Q: What surface does this 85-residue minibinder cover on its target, a bacterial Rrf2 family transcriptional regulator?

Target: MLLSKTSEYALQALIYLAAQPSGEPVLSRDISDYLRVPAQYLAKILQVLAKRGVLDSYKGRGGGFVLRPGAEQMNILEVVEMVEGAPFGQGCVLGLKACADETACPVHYAWKPLKAQVVELLGKQTIGSMAEAVRAGRYRIHLPGGNDLQLRALPGRDVYSG

Starting binder: GDDDDDSAAAVFEELSDLYDEADEEIDDDGLNAAGMRKILRKMLERAKSPRAKALIRRLLRESFNDNGYYAFFEMLEDLEEEASS

Modelled complex:
């Protein structure tokens, strides 16, 4: 897999939050139920995102998590590196020691330009652009089959009517 | 039978407490395989239940393509479901 499950679910949670009505906190449990992942696992991911200033958290009834202003401008690469606490692609593509020109493995030089293209790809899309695609019905957070459905519009305004 | 020291409920509580303590002490800035291995090793040092130790050792042996956090919390969820059955 190109990304860890933790990075994948962090991205999915952020896209889900960005697709919600502005300023409305979402409970961690609602997100974990939507993504179908262990509740404590998602809670840990959300705590890291809040610690990094991506989310605000609110206590009590009606509380939960919400994106801080500007978080939707983060690109995929920024989210991954923030969640992992390390630059993307530091490891050898074969899983050996960290790749550097001084410690090059047999495939190191062929991999460098491919990694650069992967980095560029991950840097092009933002949380906000992904959320817009989801709201418009052009993208699904999960594959069809009971794991993921398009997000519902606000009551009384049905973006996915029909 | 309900063996309190190795029951799913007791092991769930022990692993949850051990995780919370180790996570707070290690205080890593990210969710990565190296950090999770540090947490698991700290938990193993303090674990008392043979079942808890066996589960932690199993996680330490596994390849962490997903950095290990998912596997750990999935295991906790499985224990919680077993305890409620």
């Amino acid at each position: 897999m190109l990304l860890s499950k933790t990075s994948e679910y962090a991205l999915q949670a952020l896209i889900y939050l960005a697709a919600q009505p502005s300023g409305e906190p979402v409970l961690s449990r609602d997100i974990s139920d939507y993504l179908r992942v262990p509740a404590q696992y998602l809670a840990k991911i959300l705590q890291v995102l809040a610690k990094r200033g991506v989310l605000d958290s609110y206590k009590g009834r009606g509380g939960g998590f919400v994106l801080r202003p500007g978080a939707e401008q983060m690109n995929i690469l920024e989210v991954v590196e923030m969640v992992e606490g390390a630059p993307f692609g530091q490891g050898c593509v074969l899983g050996l020691k960290a790749c550097a020109d001084e410690t090059a493995c047999p495939v190191h030089y062929a991999w460098k330009p491919l990694k650069a293209q992967v980095v560029e790809l991950l840097g092009k899309q933002t949380i906000g652009s992904m959320a817009e695609a989801v709201r418009a019905g052009r993208y699904r957070i999960h594959l069809p089959g009971g794991n993921d459905l398009q997000l519902r519009a606000l009551p009384g305004r049905d973006v996915y009517s029909g | 039978g309900d063996d309190d020291d190795d029951s799913a409920a007791a092991v769930f509580e022990e692993l949850s407490d051990l995780y919370d303590e180790a996570d707070e002490e290690i205080d890593d800035d990210g969710l990565n395989a190296a950090g999770m291995r540090k947490i698991l090793r700290k938990m193993l040092e303090r674990a008392k239940s043979p079942r808890a130790k066996a589960l932690i050792r199993r996680l330490l042996r596994e390849s962490f393509n997903d950095n290990g956090y998912y596997a750990f919390f999935e295991m906790l969820e499985d224990l919680e479901e077993e305890a409620s059955s």

A: A mostly helical patch: target residues K5 to Y9, P38 to R52, and V83 and E84. The structures and binding outcomes here all come from computation, with no experiment behind them.

Q: The first trial changes the binder's D to Y at position 23, L to K at 31 and Y to E at 70. D23 pairs with target K44, loop residue L31 nestles among target T6, K44, I45, V48 and V83, and Y70 lies against target K5, Y9 and Y41. Can I order this without losing binding?

A: No, predicted binding drops sharply, and the binder has no reliable placement. Putting charges into greasy contacts is a plausible cause, though no mutation is isolated.

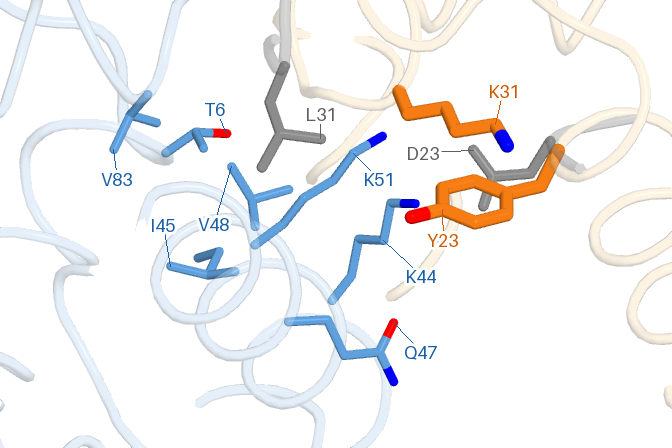
Binder L to K at 31 and D to Y at 23, overlaid on the earlier pose near target K44, I45 and V48, with old side chains gray, new ones orange and target residues blue. Here and below, any dashes link polar atoms that lie close in one sampled model; the text counts only contacts that most of the models share.

Q: Next come N to K at position 32 and Y to I at 69. N32 hydrogen-bonds to target E84's backbone, and Y69 touches target Y41. Does affinity rise or fall?

A: It is predicted to fall steeply. Both contacts persist, but the hydrogen bond goes, and binder L31 loses target K44 and V83. The loop may be unseated.

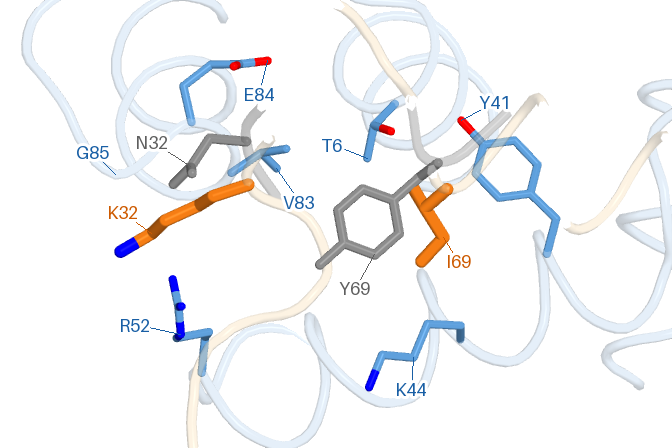
N to K at 32 and Y to I at 69, with target Y41, V83 and E84.

Q: Take D to V at position 27, N to R at 32 and E to I at 74. D27 pairs with target K51, N32 bonds to target E84, and E74 grazes target P38. The effect?

A: Negative, by prediction. I74 rests against P38, but V27 lets go and R32 merely leans on E84. The lost polar bonds may outweigh the added packing.

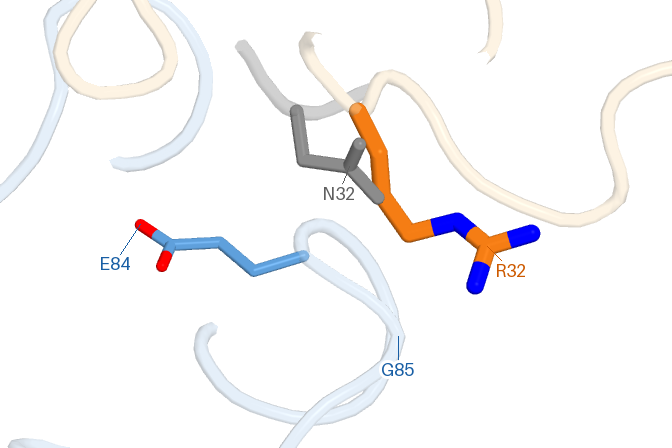
N to R at 32, beside target E84 and G85.

Q: Rank N to K at position 67 against the current lead, still the starting binder, whose loop residue N67 hydrogen-bonds to target T6.

A: The lead is predicted to bind more strongly. K67 finds no lasting partner, so the short amide's hydrogen bond probably matters.

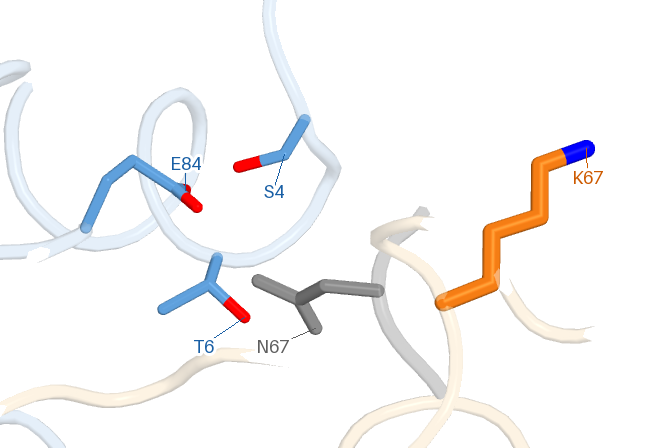
N to K at 67, with target S4, T6 and E84.

Q: Can I safely order L to M at position 31? The leucine fills that greasy pocket and makes a backbone hydrogen bond with target V83.

A: Yes, predicted binding improves, and this becomes the current lead. M31 keeps the bond and trades side-chain contact with V83 for target Y41. Its flexible, unbranched chain may fit the pocket better.

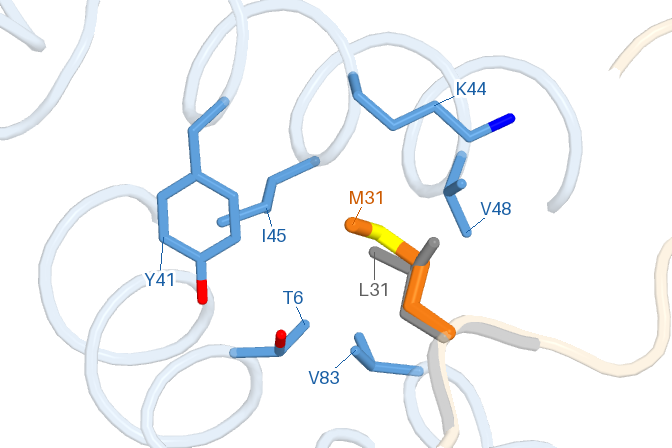
L to M at 31, among target T6, Y41, K44, I45, V48 and V83.

Q: In the binder's fourth helix, take Y to I at position 70, F to V at 73 and L to T at 76. Y70 covers target K5, Y9 and Y41, F73 covers target Q40 and Y41, and L76 brushes Q40. Is affinity gained or lost?

A: The prediction is a heavy loss, with no dependable docking. Smaller, branched residues probably cannot replace the rings around Y41.

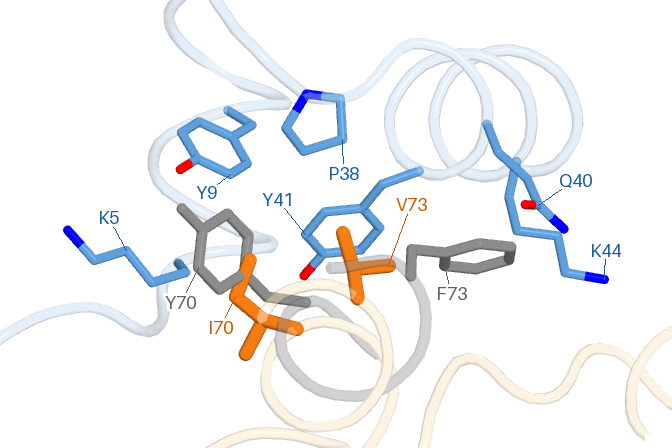
Y to I at 70 and F to V at 73, with target Y9, Q40 and Y41.

Q: What is the effect of D to E at position 29 with E to W at 74? D29 skims target R52 and G85, and E74 skims target P38.

A: Positive, as modelled, and both mutations join the current lead. E29 makes a backbone hydrogen bond with R52, and W74 covers target V37 and P38, although binder M31 loses target Y41. A broad ring plausibly suits that nonpolar loop, but either mutation could be responsible.

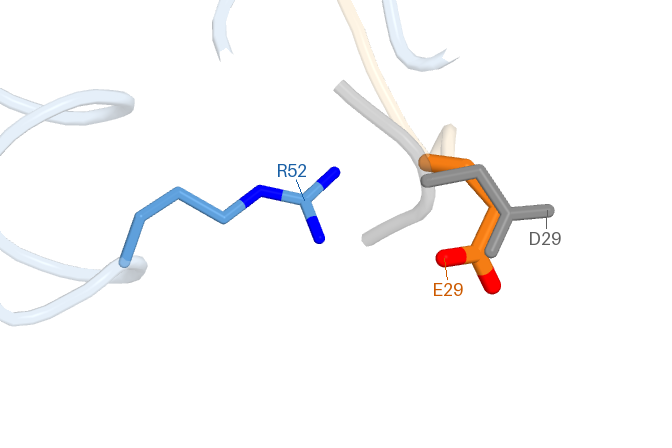
D to E at 29, beside target R52.

Q: Rank Y to F at position 19 plus L to Q at 76 against the current lead. Y19 only brushes target K44, and L76 target Q40.

A: They look equivalent in prediction, so the lead stays. Neither new residue holds a contact, suggesting peripheral positions. Binder M31 regains target Y41.

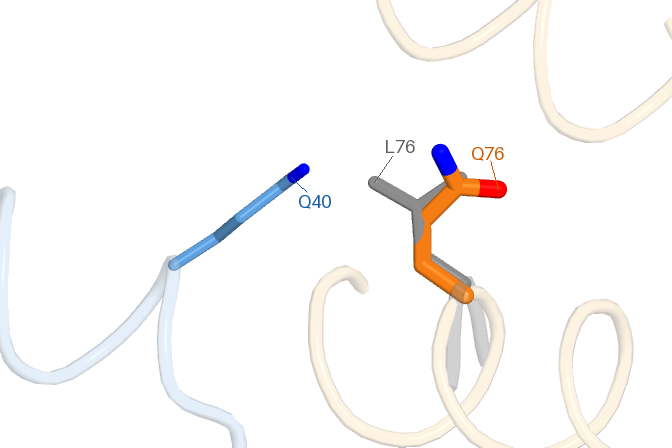
L to Q at 76, near target Q40.

Q: Can I order N to M at position 67 with Y to F at 70? N67 now touches target K5 and bonds to its backbone, while Y70 covers target K5, Y9 and Y41.

A: No, expect much weaker binding. M67 hardly reaches K5, and F70 keeps only Y9 and Y41. Removing the amide and hydroxyl together probably loosens the hold on K5.

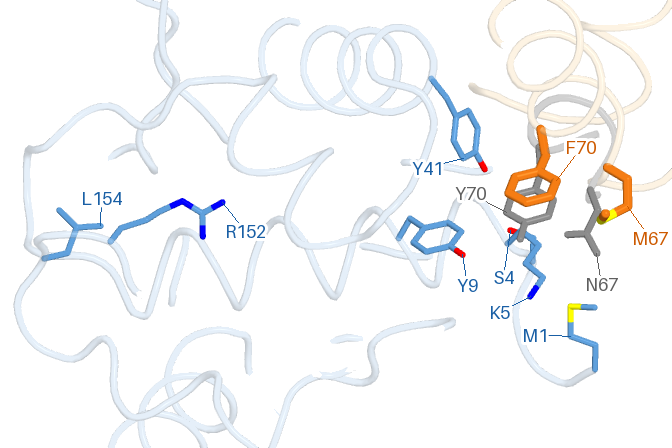
N to M at 67 and Y to F at 70, with target K5, Y9 and Y41.

Q: Now F to Y at position 12, Y to W at 69 and E to Y at 77. F12 grazes target Q40, Y69 touches target Y41, and E77 touches target P38. Gain or loss?

A: A predicted gain, and all three enter the current lead. Y12's added hydroxyl allows a hydrogen bond to Q40, W69 lies against target K44, and Y77 stays on P38. Rings pack well against lysine chains and proline, but the credit cannot be divided.

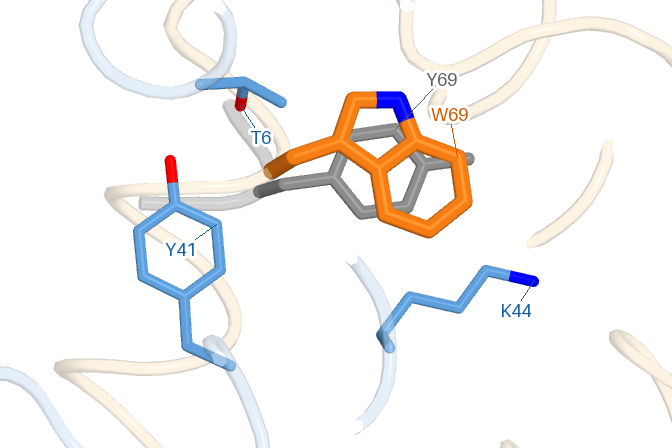
Y to W at 69, with target T6, Y41 and K44.

Q: What is the effect of M to Y at position 31, F to W at 73 and Y to F at 77? M31 fills the pocket, F73 spans target Q40, Y41 and K44, and Y77 meets target P38.

A: Strongly negative, in the model. Y31 loses Y41, K44 and I45, while W73 and binder W69 both lose K44. F77 keeps P38 and adds target L149. The bulkier rings at 31 and 73 may fit poorly.

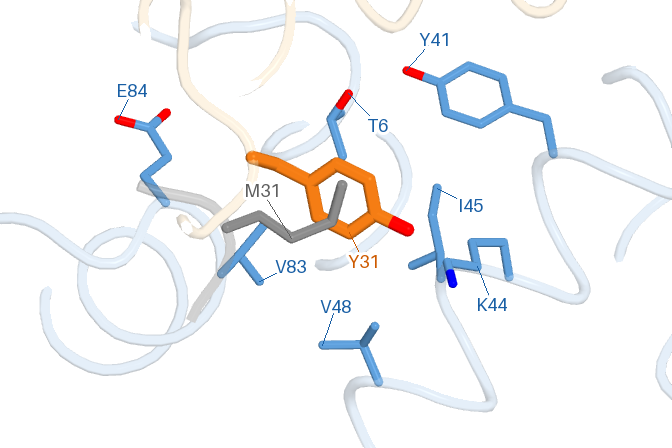
M to Y at 31, with target Y41, K44, I45 and V48.

Q: Rank M to Q at position 31 plus F to Y at 73 against the current lead, starting from those same contacts.

A: The lead is predicted to be stronger. The binder shifts: Y73 keeps its partners, but Q31 only skims target V48 and R52, and binder N32 loses its bond to target E84. New contacts elsewhere don't compensate. Glutamine is probably too polar for the pocket.

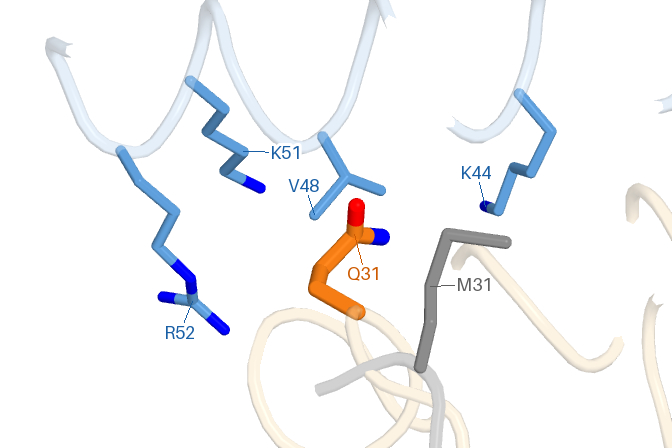
M to Q at 31, with the old binder overlaid on the new pose near target V48 and R52.

Q: Can I order D to N at position 27 with D to P at 28? In this loop, D27 now has no stable partner, and D28 pairs with target R52.

A: Yes, predicted binding holds about steady, and the lead stays. N27 hydrogen-bonds to target K51, perhaps offsetting the salt bridge that P28 gives up.

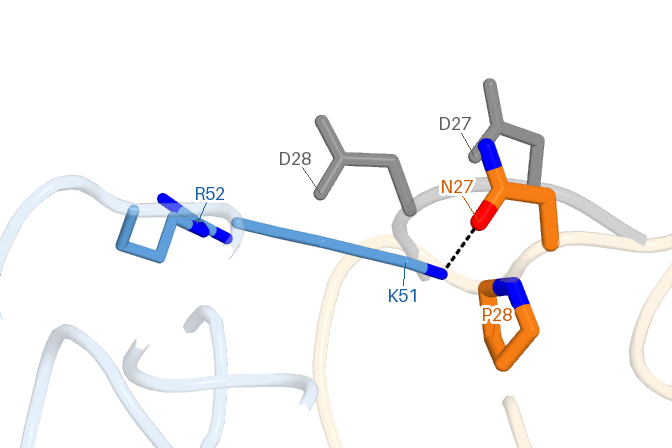
D to N at 27 and D to P at 28, with target K51 and R52.

Q: Does D to K at position 66 gain or lose affinity? D66 sits near the like charge of target E84.

A: Neither; predicted affinity is about unchanged, so it isn't kept. K66 bonds to the backbone of target M1 and L2 and touches L3 and S4. The contacts don't explain why this brings no gain.

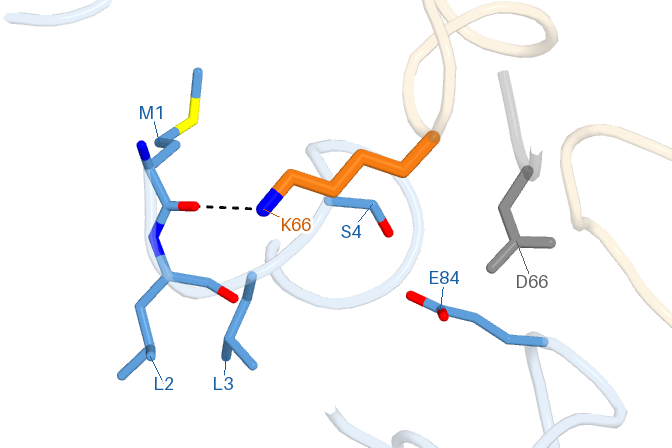
D to K at 66, with target M1 to S4 and E84.

Q: What is the effect of M to V at position 31? M31 touches target T6, Y41, K44, I45 and V48, and bonds to target V83's backbone.

A: Negative, computationally. V31 touches V83 but loses that bond, along with Y41 and I45, and binder N67 stops packing against target K5. Valine seems too short.

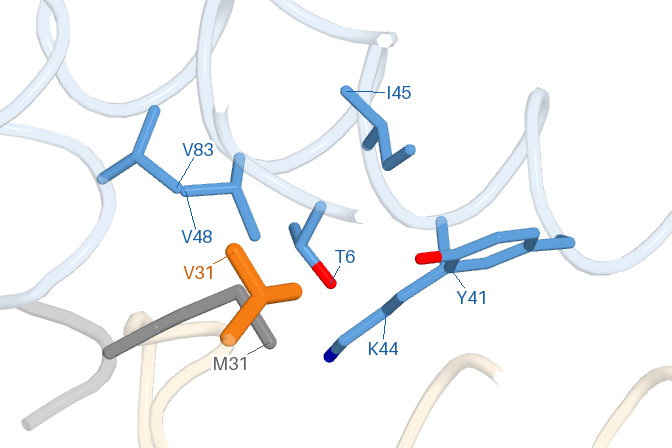
M to V at 31, among target Y41, I45, V48 and V83.

Q: Which design is best overall?

A: The one carrying Y12, E29, M31, W69, W74 and Y77. It is predicted to bind far better than the start, with a confidently modelled interface.

Final binder: GDDDDDSAAAVYEELSDLYDEADEEIDDEGMNAAGMRKILRKMLERAKSPRAKALIRRLLRESFNDNGWYAFFWMLYDLEEEASS

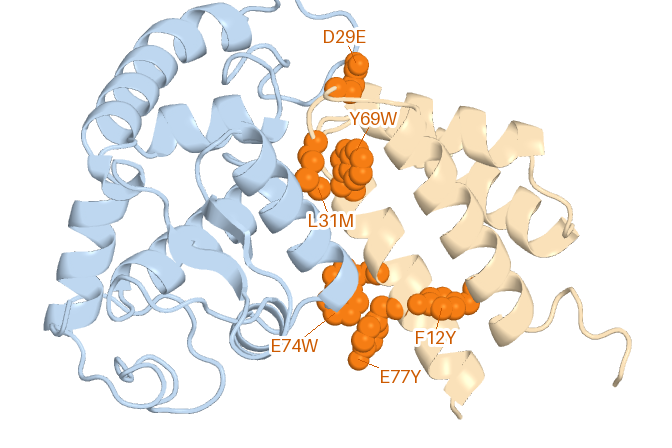
The final complex, with the target pale blue, the binder pale orange and side chains changed from the start as orange spheres.

Q: What does this target want from a binder?

A: The predictions favor a long, flexible, nonpolar side chain at binder position 31, with methionine the best tried, reaching target I45 and V48. They favor aromatics at 69, 70, 73, 74 and 77 along the target's Y9, V37, P38, Y41 and K44, though that evidence comes from combined mutations. Asparagines at 32 and 67 bond to the target backbone, Y12 bonds to target Q40, and D23 pairs with target K44.

Designs fare worse in prediction with short, polar or bulky residues at 31, long replacements for either asparagine, or the rings at 70 and 73 removed. Binder positions 19, 27, 28, 66 and 76 appear more forgiving.